User: What surface does this antibody Fv cover on its target, a YqcC-like domain-containing protein from Erwiniaceae?

Target: MSREQQIQERLLAIESLLKQAGLWQSVAPNSEAFTSTEPFCLDTMTPLQWLQWVFLPRMQALLDAAAPLPVALAIGPYYEVWLEGEIPERAALLHRLNAFDQLFESPN

Starting design: VH: QVQLVQSGAEVKKPGASVKVSCKAFGYTFTDHSIHWVRQAPGQGLEWVGWIIPKKGLTKYAQKFQGRVTMTRDTSISTAYMELSRLRSDDTAVYYCARLDYDFYGLYLDVWGQGTMVTVSS VL: DIQMTQSPSSVSASVGDRVTIACRASQDLGIALNWYQQRPGKAPQLLIYAASTLQSGVPSRFSGSGSGTDFTLTINSLQPEDFATYYCQQQGPLFSTFGGGTKLEIK

Advisor: It covers a patch of loops and helices, with hydrophobic side chains among several acidic ones. All structures and binding effects here are predictions from modelled interfaces, not measurements. H: and L: mark the binder's heavy and light chains, target residues have no prefix, and numbering is sequential along each chain. Each round is compared with the parent, the best design so far.

User: What does H:F103Y do?

Advisor: H:Phe103, in CDR-H3, rests against Met59, Pro70 and Leu73. Tyrosine brings a large predicted loss, so the parent stays. The variant cannot be placed reliably, but its added hydroxyl may be unwelcome among these nonpolar neighbours.

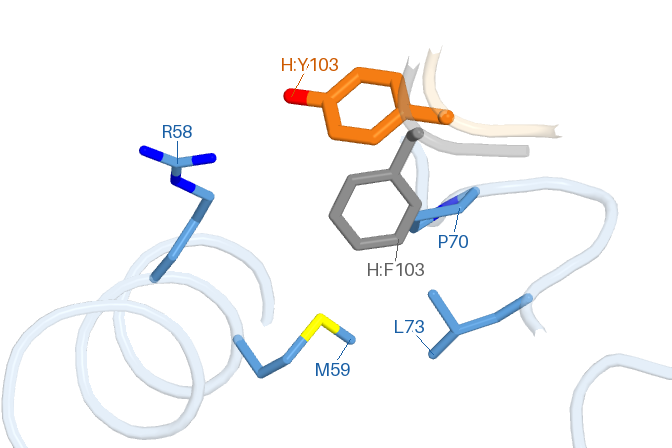
H:F103Y is shown with the old side chain gray, the new one orange, and target residues Arg58, Met59, Pro70 and Leu73 blue. Throughout, dashed lines are the polar contacts of just the one model drawn; the text counts only contacts that most of the models share.

User: And L:Q91G?

Advisor: L:Gln91, in CDR-L3, only grazes Tyr78. The modelled interaction gets much weaker, and glutamine stays. No dependable binding arrangement emerges, and that faint contact hardly explains the result. Glutamine may support the loop's shape.

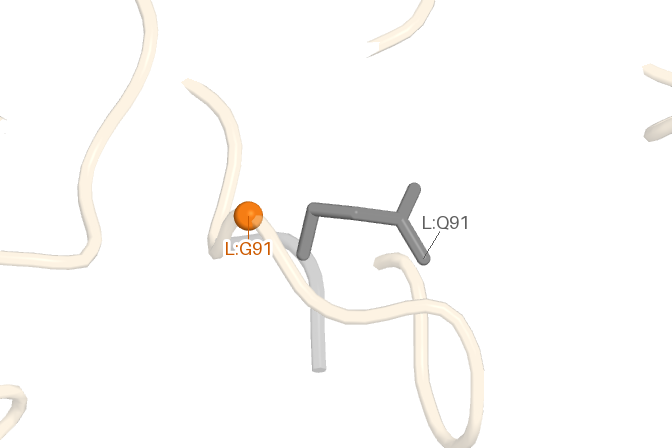
L:Q91G is shown with the variant laid onto the parent's pose.

User: What about H:G105I?

Advisor: H:Gly105, in CDR-H3, scarcely reaches Tyr78. The predicted gain is large, and this variant becomes the parent. Isoleucine lies against Ala72, Leu73 and Ala74, while H:Tyr104 picks up Trp50, Phe55 and Leu73. The added hydrophobic packing probably outweighs the loss of hydrogen bonds to the backbones of Glu38 and Asp43.

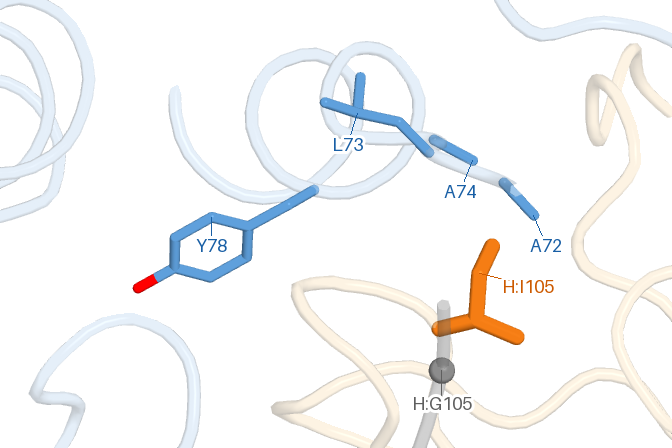
H:G105I is shown with target Ala72, Leu73, Ala74 and Tyr78.

User: How does H:Y104L fare?

Advisor: In the parent's CDR-H3, H:Tyr104 sits among Phe40, Trp50, Phe55, Leu73 and Ile75. Predicted binding is reduced, so tyrosine remains. Leucine reaches the same residues, but probably fills this aromatic pocket less well than a broad ring.

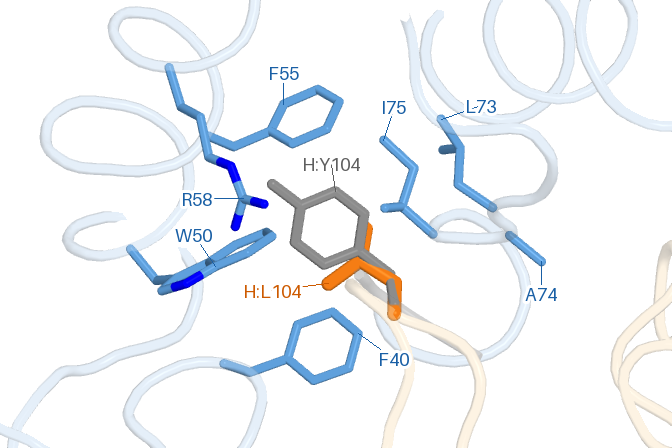
H:Y104L is shown amid target Phe40, Trp50, Phe55, Leu73 and Ile75.

User: What happens with H:T30S?

Advisor: H:Thr30, in CDR-H1, brushes Thr37. Predicted binding is essentially unchanged, and the parent stands. Serine makes the same glancing contact, suggesting that threonine's methyl group matters little.

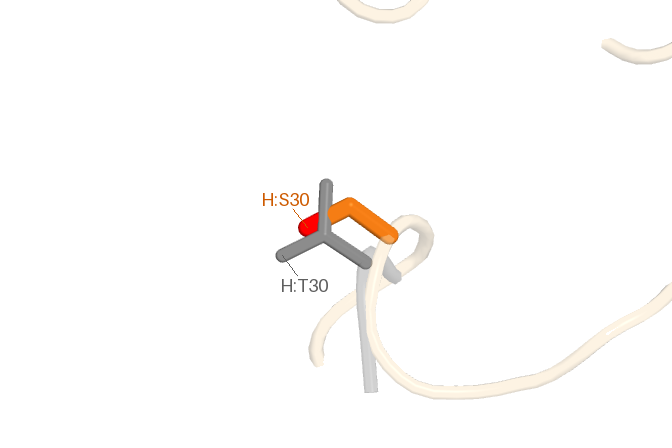
H:T30S is shown in close-up.

User: And L:I31V?

Advisor: L:Ile31, in CDR-L1, touches Ala72 and Glu105. The predicted effect is positive, and valine is carried forward. It keeps Glu105 and gives up Ala72. The contacts alone do not explain the gain, though a shorter nonpolar side chain may fit more comfortably.

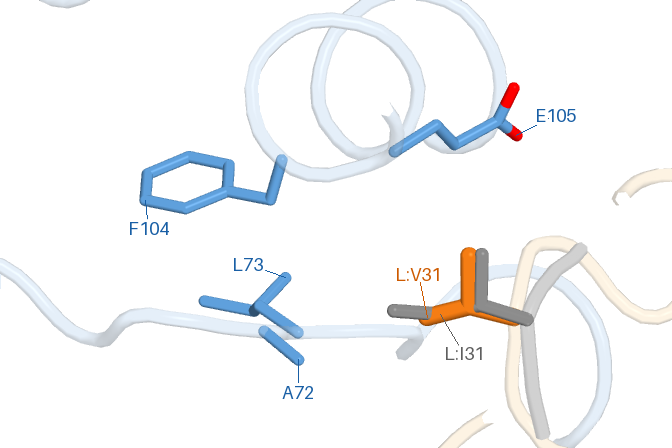
L:I31V is shown near target Ala72, Leu73, Phe104 and Glu105.

User: What does H:Y101L change?

Advisor: H:Tyr101, in CDR-H3, hydrogen-bonds to the Thr37 backbone and leans on Pro39. The predicted effect is about neutral, so the parent is retained. Leucine has no lasting target contact, and H:Lys54 loses its bond to Thr37. New contacts elsewhere, including H:Phe103 with Leu62 and H:Tyr104 with Arg58, may compensate.

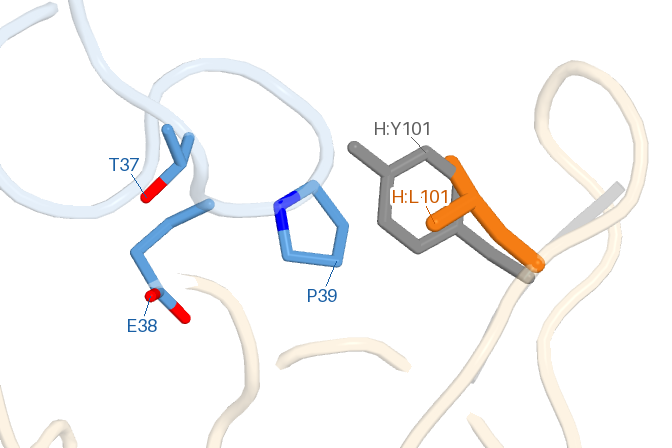
H:Y101L is shown beside target Thr37, Glu38 and Pro39.

User: What about H:K55N?

Advisor: H:Lys55, in CDR-H2, only skims Asp43 and Thr44. The modelled interaction gets stronger, making this the parent. Asparagine hydrogen-bonds to Asp43. Its short amide probably sits better here than the long, flexible lysine, despite lysine's complementary charge.

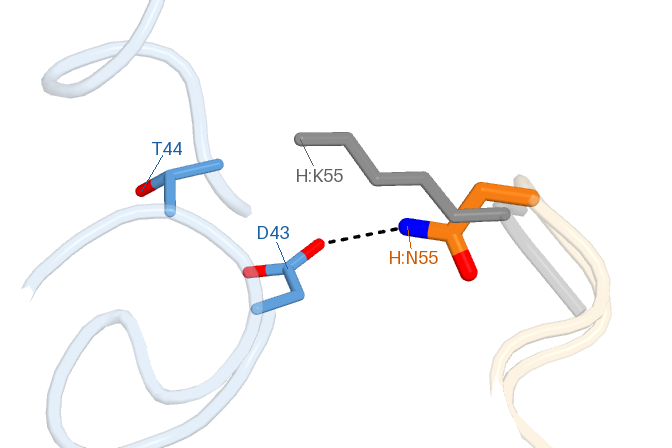
H:K55N is shown with target Asp43 and Thr44.

User: How does L:P93G compare?

Advisor: L:Pro93, in CDR-L3, nestles against Phe40, Leu42 and Tyr78. This round gives a predicted loss, and proline stays. Glycine makes only marginal contact with Tyr78 and Trp82, and the bond from H:Asn55 to Asp43 disappears. Proline likely provides both nonpolar surface and loop rigidity.

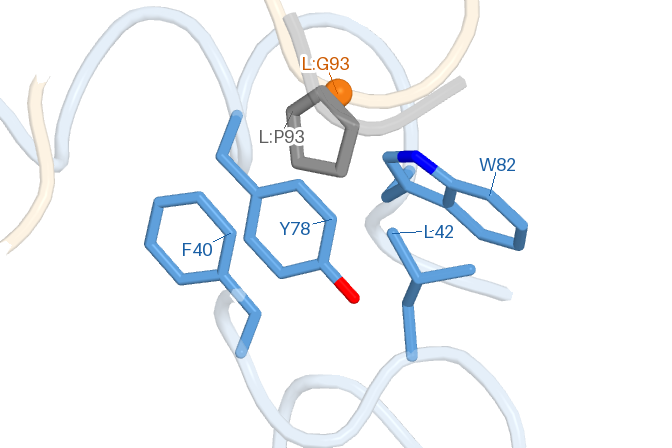
L:P93G is shown among target Phe40, Leu42, Tyr78 and Trp82.

User: And L:Q27N?

Advisor: L:Gln27, in CDR-L1, lies against Glu80. Predicted binding is about the same, so the substitution is not adopted. Asparagine still reaches Glu80, suggesting that either amide length serves.

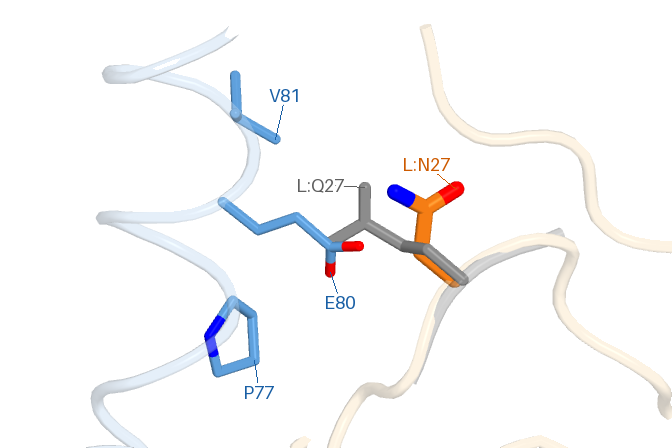
L:Q27N is shown near target Pro77, Glu80 and Val81.

User: What comes of H:I52F?

Advisor: H:Ile52, in CDR-H2, contacts Glu38, Leu42 and Asp43. The predicted effect is strongly negative, and isoleucine remains. Phenylalanine keeps the two acidic residues but loses Leu42, while CDR-H3 gives up contacts with Thr37, Pro39 and Leu73. The bulkier ring may shift the binder, at a cost that a new hydrogen bond from H:Ser33 to Glu38 cannot repay.

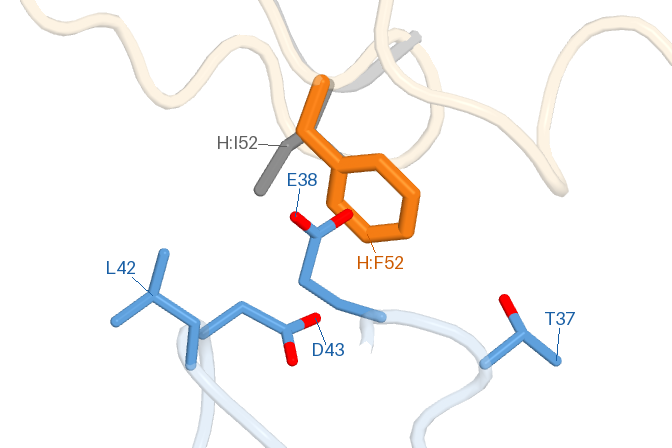
H:I52F is shown with target Thr37, Glu38, Leu42 and Asp43.

User: What about L:V31T?

Advisor: The parent's L:Val31 touches Glu105 from CDR-L1. The modelled interaction gets weaker, so valine is kept. Threonine also touches Glu105, but H:Ile52 and L:Pro93 lose Leu42, and L:Ile2 loses Val81. Since threonine is close to valine in shape, the position seems to prefer a side chain that is nonpolar as well as compact.

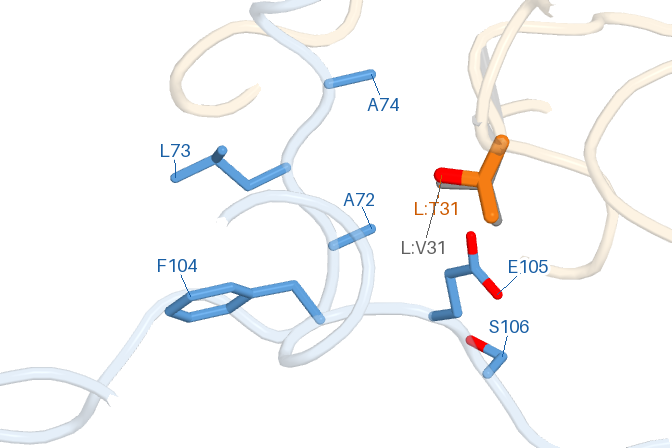
L:V31T is shown near target Ala72, Leu73, Phe104 and Glu105.

User: What does H:W50L do?

Advisor: H:Trp50, in CDR-H2, presses against Leu42. Predicted binding is greatly reduced, and the parent stands. Leucine finds no persistent partner on the target, and both H:Asn55 and H:Leu57 lose Asp43. The large indole probably spans the gap to Leu42 and helps position its own loop.

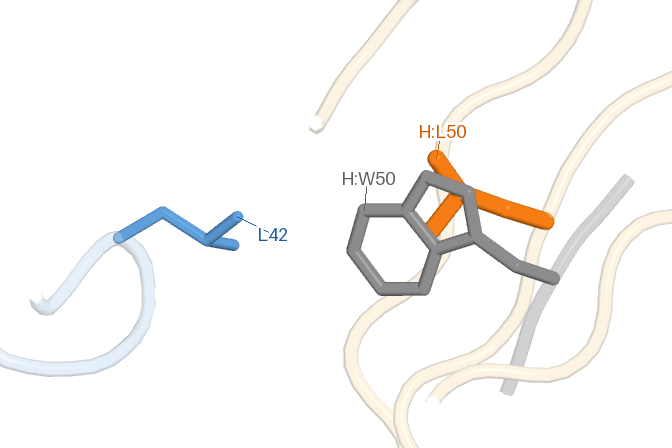
H:W50L is shown beside target Leu42.

User: And L:F95W?

Advisor: L:Phe95, in CDR-L3, rests on Val81. The substitution produces a predicted loss and is set aside. Tryptophan also meets Val81, so the contacts offer no clear explanation. Its larger ring may be harder to accommodate.

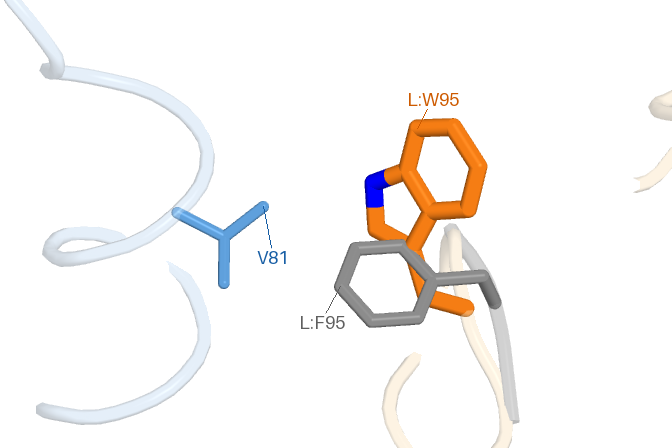
L:F95W is shown beside target Val81.

User: How does H:I105V fare?

Advisor: H:Ile105, in CDR-H3, lies against Ala72 and Leu73. The predicted effect is negative, so isoleucine stays. Valine touches both residues, but L:Ile2 loses Val81 and L:Pro93 loses Leu42. Taken with glycine's result, this suggests that isoleucine's extra bulk helps seat the binder.

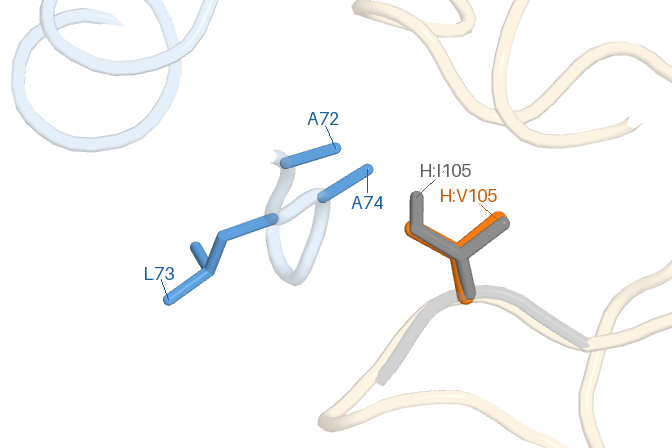
H:I105V is shown with target Ala72, Leu73 and Ala74.

User: Which design ranks highest overall?

Advisor: The one carrying H:G105I+L:I31V+H:K55N. Its predicted binding is greatly improved over the start, and its interface is modelled with confidence.

Final design: VH: QVQLVQSGAEVKKPGASVKVSCKAFGYTFTDHSIHWVRQAPGQGLEWVGWIIPKNGLTKYAQKFQGRVTMTRDTSISTAYMELSRLRSDDTAVYYCARLDYDFYILYLDVWGQGTMVTVSS VL: DIQMTQSPSSVSASVGDRVTIACRASQDLGVALNWYQQRPGKAPQLLIYAASTLQSGVPSRFSGSGSGTDFTLTINSLQPEDFATYYCQQQGPLFSTFGGGTKLEIK

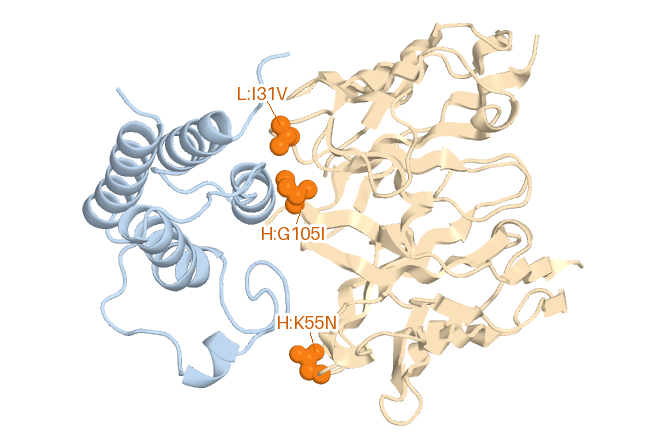
The final complex is shown with the target pale blue, the binder pale orange, and the side chains from H:G105I+L:I31V+H:K55N as orange spheres.

User: What does this target want from a binder?

Advisor: The predictions favor a hydrophobic CDR-H3: H:Phe103 by Pro70, aromatic H:Tyr104 among Phe40, Trp50 and Phe55, and H:Ile105 over Ala72 and Leu73. Around Leu42 they favor large H:Trp50, branched H:Ile52 and rigid L:Pro93, with the short amide of H:Asn55 bonding to Asp43. On the light chain they also prefer compact, nonpolar L:Val31, along with L:Gln91 and L:Phe95. H:Thr30, H:Tyr101 and L:Gln27 each tolerate the one substitution tried.

They argue against adding a hydroxyl at H:103 or L:31, placing glycine at L:91, L:93 or H:105, shrinking H:Trp50, H:Tyr104 or H:Ile105, and enlarging H:Ile52 or L:Phe95.